# Mutating a nanobody against a DinB-like helical surface

An aspartate flanked by lysines stood out on the helical face of the target, a DinB-like domain-containing protein from unclassified Chitinophagaceae. The binder was a nanobody (VHH). All structures and binding effects described here were computed, so however plausible, they remain unmeasured predictions.

Target sequence: MPAISSKQEIIQQLQVALNETLAYCNEINDEIFFHQPETKWSIAQDIAHLTTATNSSRLAYTLPRFIVRLYAGKPNRPSRSYDELVEKYKSKLEKGGKASGRFVPSPISPGKGKQLLLDNFSKAMDKMAAAIQNKWETNQLDKYIAPHPLLGKITLRELAYFNIYHTYHHLALIKQKTQH

Starting nanobody: QVQLVESGGGLVQAGGSLRLSCAASGRTFSDRAMGWFRQAPGKEREFVAAISWLSKTTYYADSVKGRFTISRDNAKNTVYLQMNSLKPEDTAVYYCAAGRYFGGFLLKPSQYEYWGQGTQVTVSS

Co-folded model of the target and the binder:
Amino acid sequence: MPAISSKQEIIQQLQVALNETLAYCNEINDEIFFHQPETKWSIAQDIAHLTTATNSSRLAYTLPRFIVRLYAGKPNRPSRSYDELVEKYKSKLEKGGKASGRFVPSPISPGKGKQLLLDNFSKAMDKMAAAIQNKWETNQLDKYIAPHPLLGKITLRELAYFNIYHTYHHLALIKQKTQH
Amino acid sequence: QVQLVESGGGLVQAGGSLRLSCAASGRTFSDRAMGWFRQAPGKEREFVAAISWLSKTTYYADSVKGRFTISRDNAKNTVYLQMNSLKPEDTAVYYCAAGRYFGGFLLKPSQYEYWGQGTQVTVSS
Repeated sequence: MPAISSKQEIIQQLQVALNETLAYCNEINDEIFFHQPETKWSIAQDIAHLTTATNSSRLAYTLPRFIVRLYAGKPNRPSRSYDELVEKYKSKLEKGGKASGRFVPSPISPGKGKQLLLDNFSKAMDKMAAAIQNKWETNQLDKYIAPHPLLGKITLRELAYFNIYHTYHHLALIKQKTQH
Repeated sequence: QVQLVESGGGLVQAGGSLRLSCAASGRTFSDRAMGWFRQAPGKEREFVAAISWLSKTTYYADSVKGRFTISRDNAKNTVYLQMNSLKPEDTAVYYCAAGRYFGGFLLKPSQYEYWGQGTQVTVSS
């Protein structure tokens, strides 16, 4: 993974992850997209989960900075690198971490249509990326923190790294559901 | 055939305002992110503002946020750039551009498929 340092580089990598996911899902027929294995999420549910997680992250970037500070406090350490954050997330998953509460997608019927779900994810990512671009400077991303359900309090830089990797994580799960 | 035509440039004193328009012909406009870029002599073309198609979400360069506003009128196939509180460093040729589908946060010139001819904006001190 190339260095991801500036907010512009972060936004570019969010776009790459989004576009790869949309390109893959556009090739999946609707029956496969909505098929729910007995013990796993459907692909539709993976996309709905990504949308919820992205919109949840977006809130941290849209709030006034003083509110973010009042709610979560100040960081007590530097931001992790992209690779360090990814390793911490993978460790949490290996120890049984999983989506809970509002992050568990409801069953999704085919009547919603594949394109609506993909559009909703695209809109969530677009709005989060715009909030980062318009409301934050690159250096400020290291000076504010937000809570994450699995990672605890992480910097807004780390939260952006999480959203890049989290998209790829679920794309890999989607690919497993369409591969042998 | 896809064409983008900018208008509304000109000479203005610092602190003044201009409104740029970009009229699209053909089917370029309705499915695309639209953007404004600018280029001063001897410099690389730089991002100014973009507006996505799907969510109509707007993006701004740090140097213009709070002063510039991008908008679009899909019925007229036109994108606008309202430029307020103009500074001499805003002096440049301004280009309208159309991106690819889905690319709602297109910040780099390489992400845009079609370009206008440009309109000169000159801000005197």

Numbering runs sequentially along each chain and follows no antibody scheme. At the start, the binder's CDR2 lay around that aspartate, target D126, while CDR3 reached toward target I11, Q15 and L22. Each trial was compared with the best design so far, called the template.

## Trial 1: S52D and F105W

In CDR2, S52 hydrogen-bonded to target D126. In CDR3, F105 rested against target I11, L14, Q15, L18, D126 and A129. Mutating both gave a large predicted loss. No reliable binding pose emerged. A carboxylate facing D126 could be repelled, and tryptophan could overfill the phenylalanine's space, but the trial did not separate these effects.

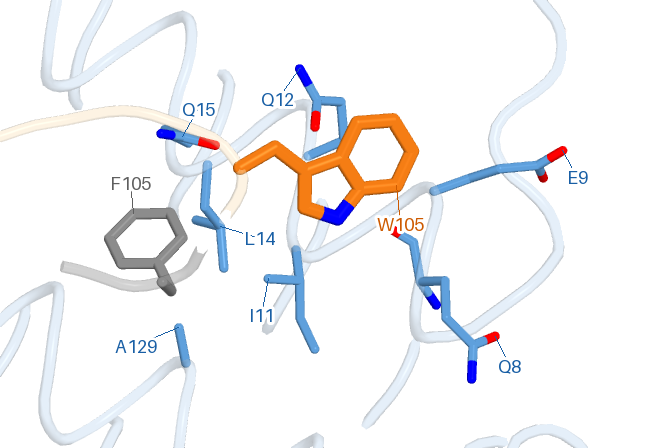
F105W laid onto the earlier pose near target I11, L14, Q15 and A129, with the old side chain gray, the new one orange and target residues blue. Here and below, any dashes link polar atoms that lie close in one sampled model; the description keeps to bonds found in a majority of the models.

## Trial 2: L54W

CDR2 residue L54 leaned against target D119 and K123. With tryptophan there, the modelled interaction got much weaker. The variant could not be placed with confidence. Leucine can lie along the carbon portion of a lysine side chain, and a rigid indole may have been too bulky to do so here.

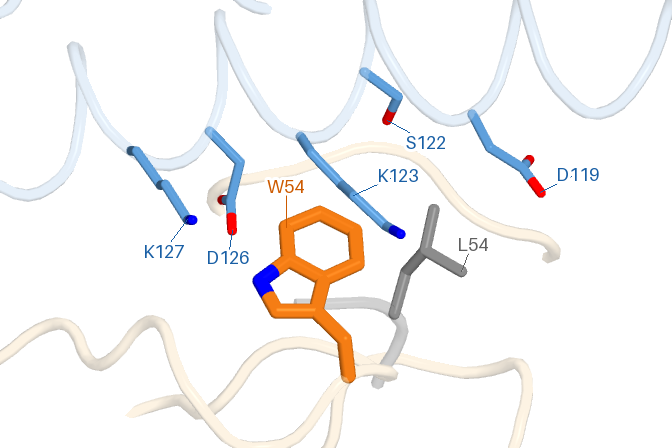
L54W beside target D119, S122, K123 and D126.

## Trial 3: S55T

S55, also in CDR2, touched target K123 and hydrogen-bonded to D126. Predicted affinity fell sharply with threonine. The model found no dependable arrangement. Since the hydroxyl was retained, the added methyl may have crowded the site or disturbed the loop's turn.

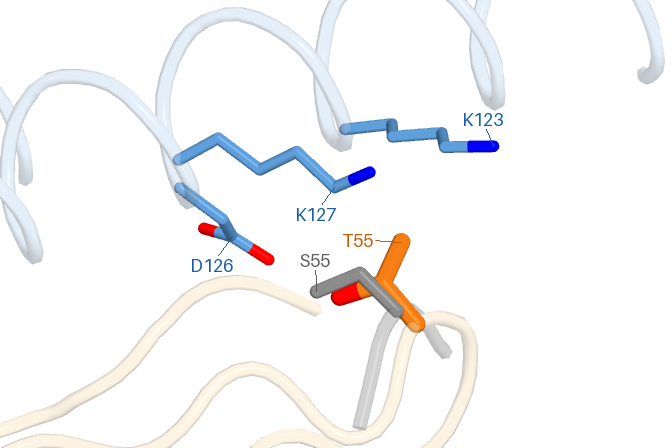
S55T near target K123, D126 and K127.

## Trial 4: G104L

G104 in CDR3 only grazed target D126. The leucine variant was expected to be a far weaker binder. Its position on the target was uncertain. Glycine needs little room and permits unusual backbone angles, and either property could have mattered.

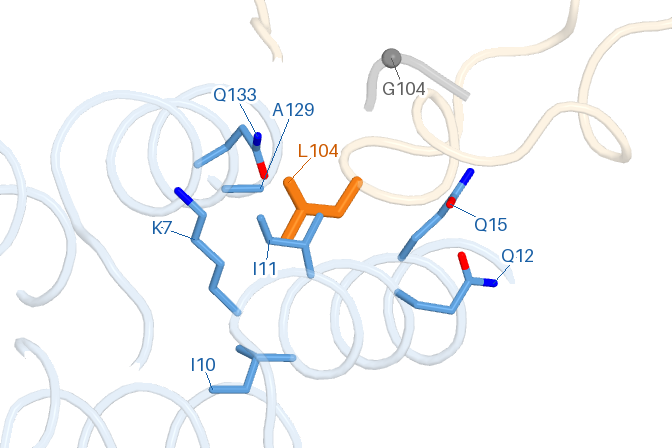
G104L laid onto the earlier pose, with target I11, Q12, Q15 and A129.

## Trial 5: S55D

This mutation put aspartate in place of the serine that contacted target K123 and D126. Predicted affinity was much lower. Again, no trustworthy complex formed. Repulsion from D126 may have outweighed any attraction to nearby lysines, although the threonine result suggested that extra size alone could be a problem.

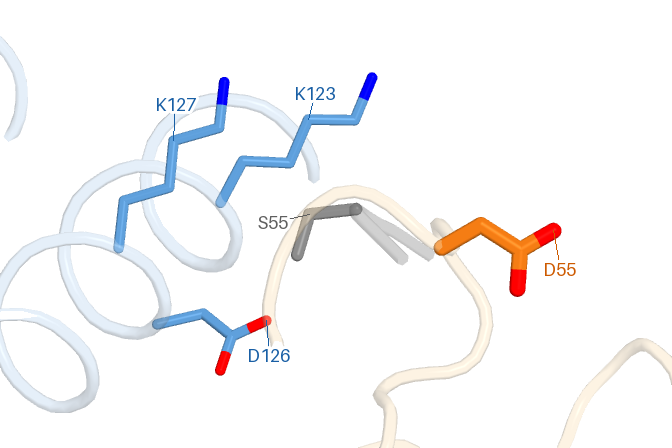
S55D laid onto the earlier pose beside target K123, D126 and K127.

## Trial 6: Y59R

Y59 in CDR2 covered target A129, A130 and Q133 and hydrogen-bonded to the D126 backbone. Arginine brought a large predicted loss. The pose was left unresolved. A flexible, charged side chain was probably a poor substitute for a flat ring over the alanines' methyl groups.

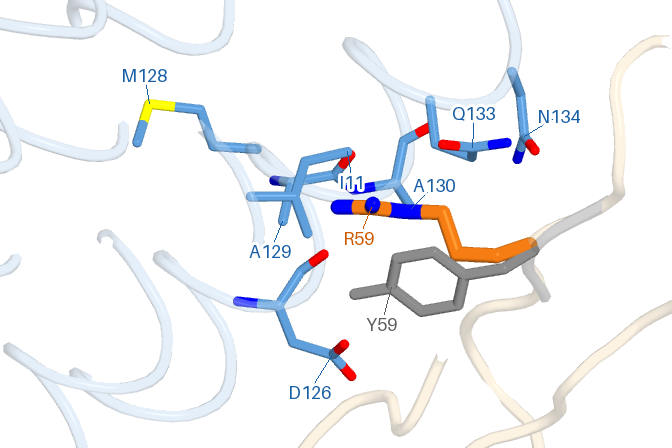
Y59R laid onto the earlier pose near target D126, A129, A130 and Q133.

## Trial 7: K108L

K108 in CDR3 made only glancing contact with target Q12. With leucine, predicted affinity rose, and this variant became the template. L108 settled against Q12, and binder T57 gained a hydrogen bond to target D126. Leucine may have covered the glutamine's methylene groups without the cost of partly burying a charge.

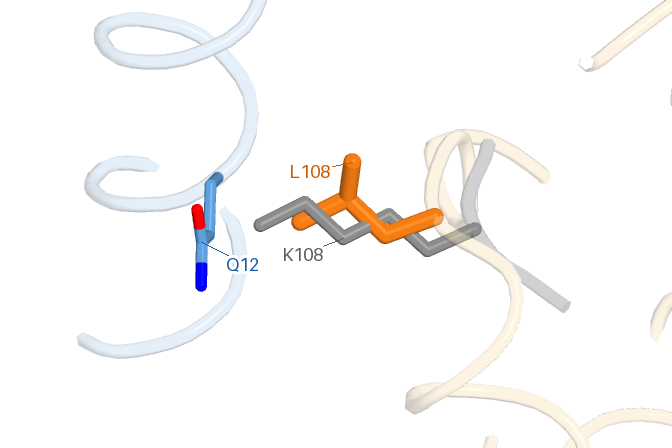
K108L next to target Q12.

## Trial 8: S52I

Here the serine hydrogen-bonded to target D126 was changed alone, to isoleucine. The modelled interaction got weaker, so K108L remained the template. I52 pressed against D126 but could not hydrogen-bond through its side chain, and binder T57 and Y59 also lost their hydrogen bonds to that residue.

Binder R32 gained a salt bridge to D126 and a hydrogen bond to target S122, and F105 reached target Q12. These additions apparently did not offset placing a hydrocarbon against the carboxylate.

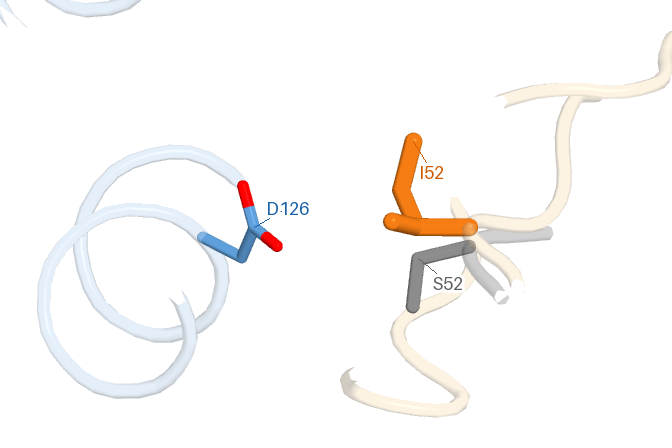
S52I against target D126.

## Trial 9: S52A and S55T

Both CDR2 serines hydrogen-bonded to target D126 in the template. The double mutant was expected to be a much weaker binder. It had no well-defined pose. Alanine removed a hydroxyl, but S55T alone had already caused a large predicted loss, so the effect of S52A remained unknown.

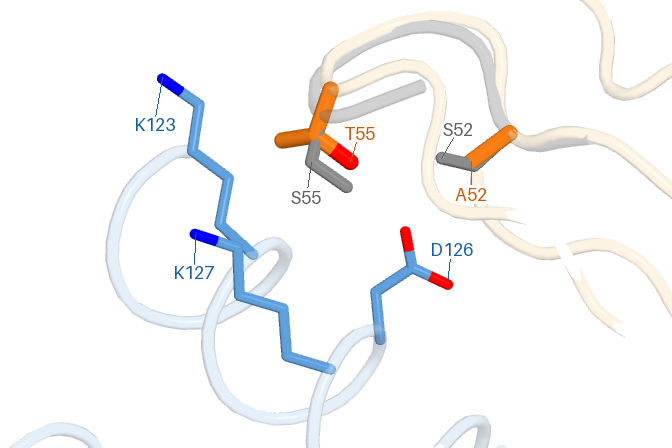
S52A and S55T laid onto the earlier pose, with target K123, D126 and K127.

## Trial 10: T57D and F102Y

T57 in CDR2 lay against target D126 and hydrogen-bonded to it, while F102 in CDR3 contacted target L22 and S122. Together the mutations lowered predicted affinity greatly. No convincing placement was found. Another acid beside D126 was a plausible cause, as was a new hydroxyl near L22, but neither was tested alone.

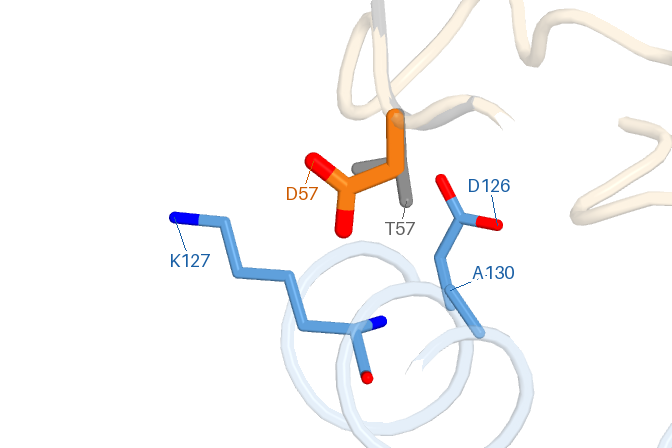
T57D laid onto the earlier pose near target D126, K127 and A130.

## Trial 11: Y101Q and L106S

Within CDR3, Y101 rested on target N19 and L106 on target Q15. Replacing both with smaller, polar residues gave a predicted gain and a new template, which also carried K108L.

The new side chains did little directly: Q101 brushed target N26, and S106 brushed N19. Elsewhere, binder W53 met target D119, F102 met target Q115, and the G104 backbone hydrogen-bonded to N19. Binder S52 and T57 lost their hydrogen bonds to D126, and the T58 backbone lost its bond to target N134. Reduced bulk may have let the nanobody reseat itself, though neither mutation could be credited individually.

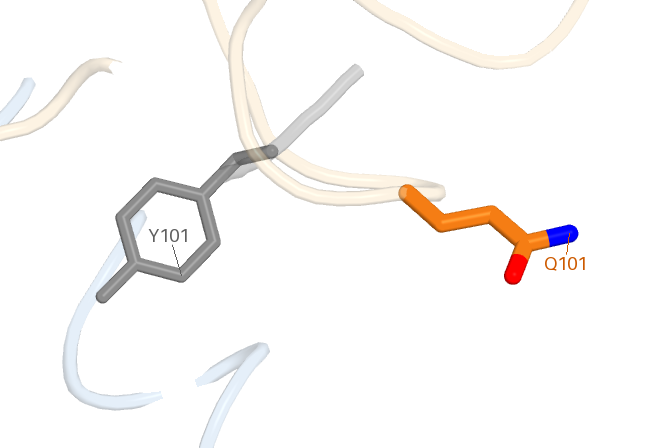
Y101Q with the old binder laid onto the new pose, and no target residue close enough to be drawn.

## Trial 12: F102N

In the new template, F102 lay against target Q115. Asparagine made the modelled interaction far weaker. The complex could no longer be modelled reliably. A small amide probably could not replace the ring's broad surface, which may also have supported CDR3.

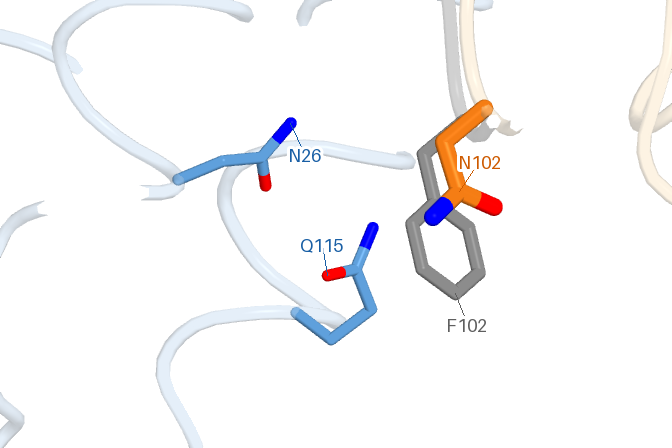
F102N with target N26 and Q115.

## Trial 13: Q101V

Q101 was only just in contact with target N26. On mutation to valine, predicted affinity fell steeply. No clear pose remained, and so slight a contact did not explain the result. Unlike tyrosine or glutamine, valine branches next to the backbone, which might have altered the loop's shape.

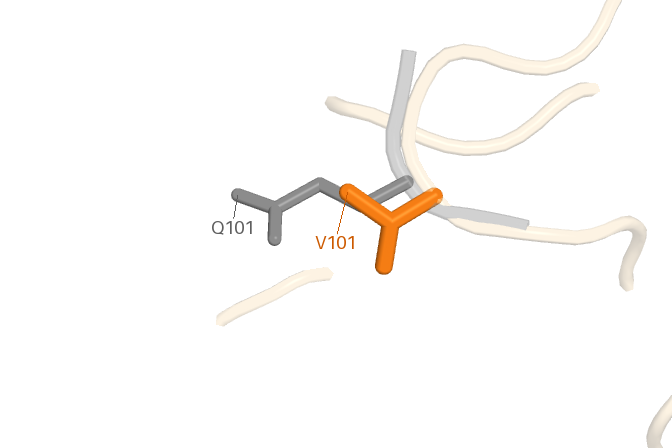
Q101V, with no target residue near enough to be shown.

## Trial 14: Y59F

By now Y59 contacted target I11 and Q133 and no longer hydrogen-bonded to D126. Predicted affinity was higher with phenylalanine, and Y59F joined the template. F59 kept those contacts and added target A129 and A130. The binder's Y60 backbone gained a hydrogen bond to target Q8, while L108 reached target V16 and binder Q111 reached N19. Removing an apparently idle hydroxyl probably let the ring sit closer to this nonpolar patch, consistent with the poor showing of arginine.

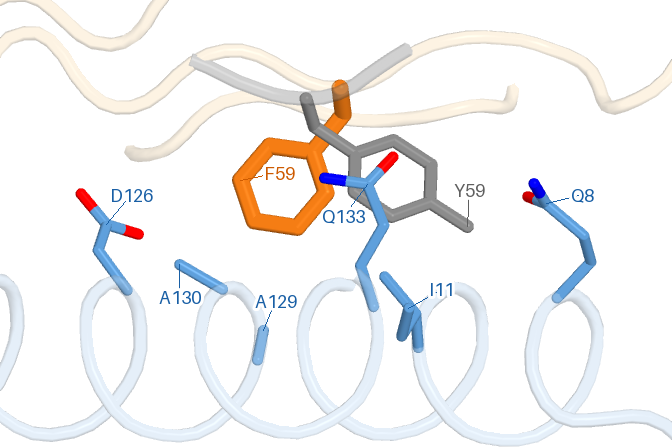
Y59F among target I11, A129, A130 and Q133.

## Trial 15: F105Y

F105 contacted target I11, Q15 and D126, and its backbone hydrogen-bonded to Q15 and N19. Tyrosine produced a large predicted loss. The variant lacked a credible pose. The added hydroxyl may have found neither room nor a partner, and a tight fit would also agree with the earlier double mutant containing tryptophan.

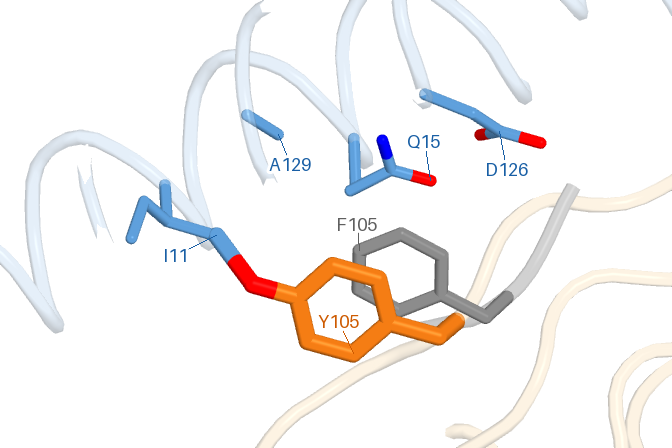
F105Y near target I11, Q15, D126 and A129.

## Trial 16: T58W

T58 in CDR2 hydrogen-bonded through its backbone to target Q133. The tryptophan variant was expected to be a far weaker binder and was not kept. W58 only skimmed Q133, without that bond. The Y60 bond to target Q8 also disappeared, as did the contacts of L108 with V16 and Q111 with N19. The large ring may have shifted the whole binder.

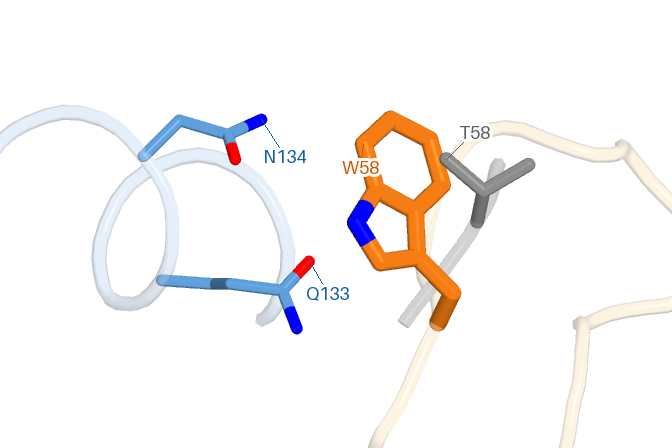
T58W beside target Q133 and N134.

## The final design

The best design came from trial 14 and carried Y59F, Y101Q, L106S and K108L. Its predicted affinity was far higher than that of the starting nanobody, and its interface was modelled with confidence.

Final nanobody: QVQLVESGGGLVQAGGSLRLSCAASGRTFSDRAMGWFRQAPGKEREFVAAISWLSKTTFYADSVKGRFTISRDNAKNTVYLQMNSLKPEDTAVYYCAAGRQFGGFSLLPSQYEYWGQGTQVTVSS

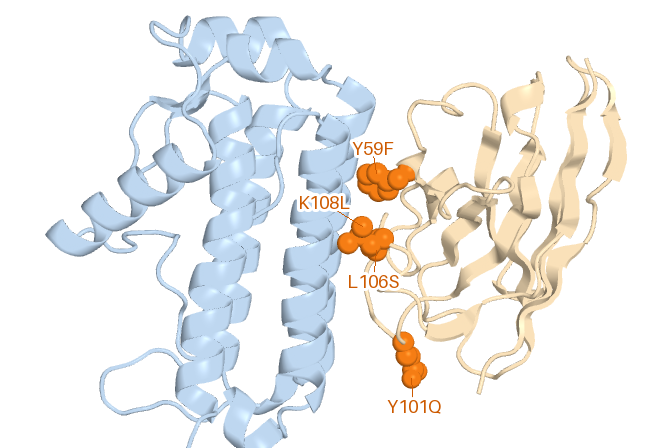
The final complex, with the target pale blue, the binder pale orange and side chains that differ from the start as orange spheres.

## What this target wants from a binder

The predictions favored closely fitted nonpolar side chains: phenylalanine at binder 59 over target I11, A129, A130 and Q133, at 105 against I11, Q15 and D126, and at 102 against Q115. Leucine suited binder 54 beside target D119 and K123, and 108 beside Q12 and V16. Glutamine at 101 and serine at 106 were favored as a pair.

Backbone hydrogen bonds also carried the modelled interface, from binder T58 and Y60 to target Q133, Y60 to Q8, G104 and F105 to N19, and F105 to Q15. Glycine at 104 and serines at 52 and 55 were preferred over the replacements tried, although neither serine was among the final contacts.

The predictions disfavored extra bulk at binder 54, 55, 58, 104 and 105, arginine at 59, valine at 101 and asparagine at 102. Every variant with a new aspartate near target D126 also fared poorly, though only S55D tested this alone.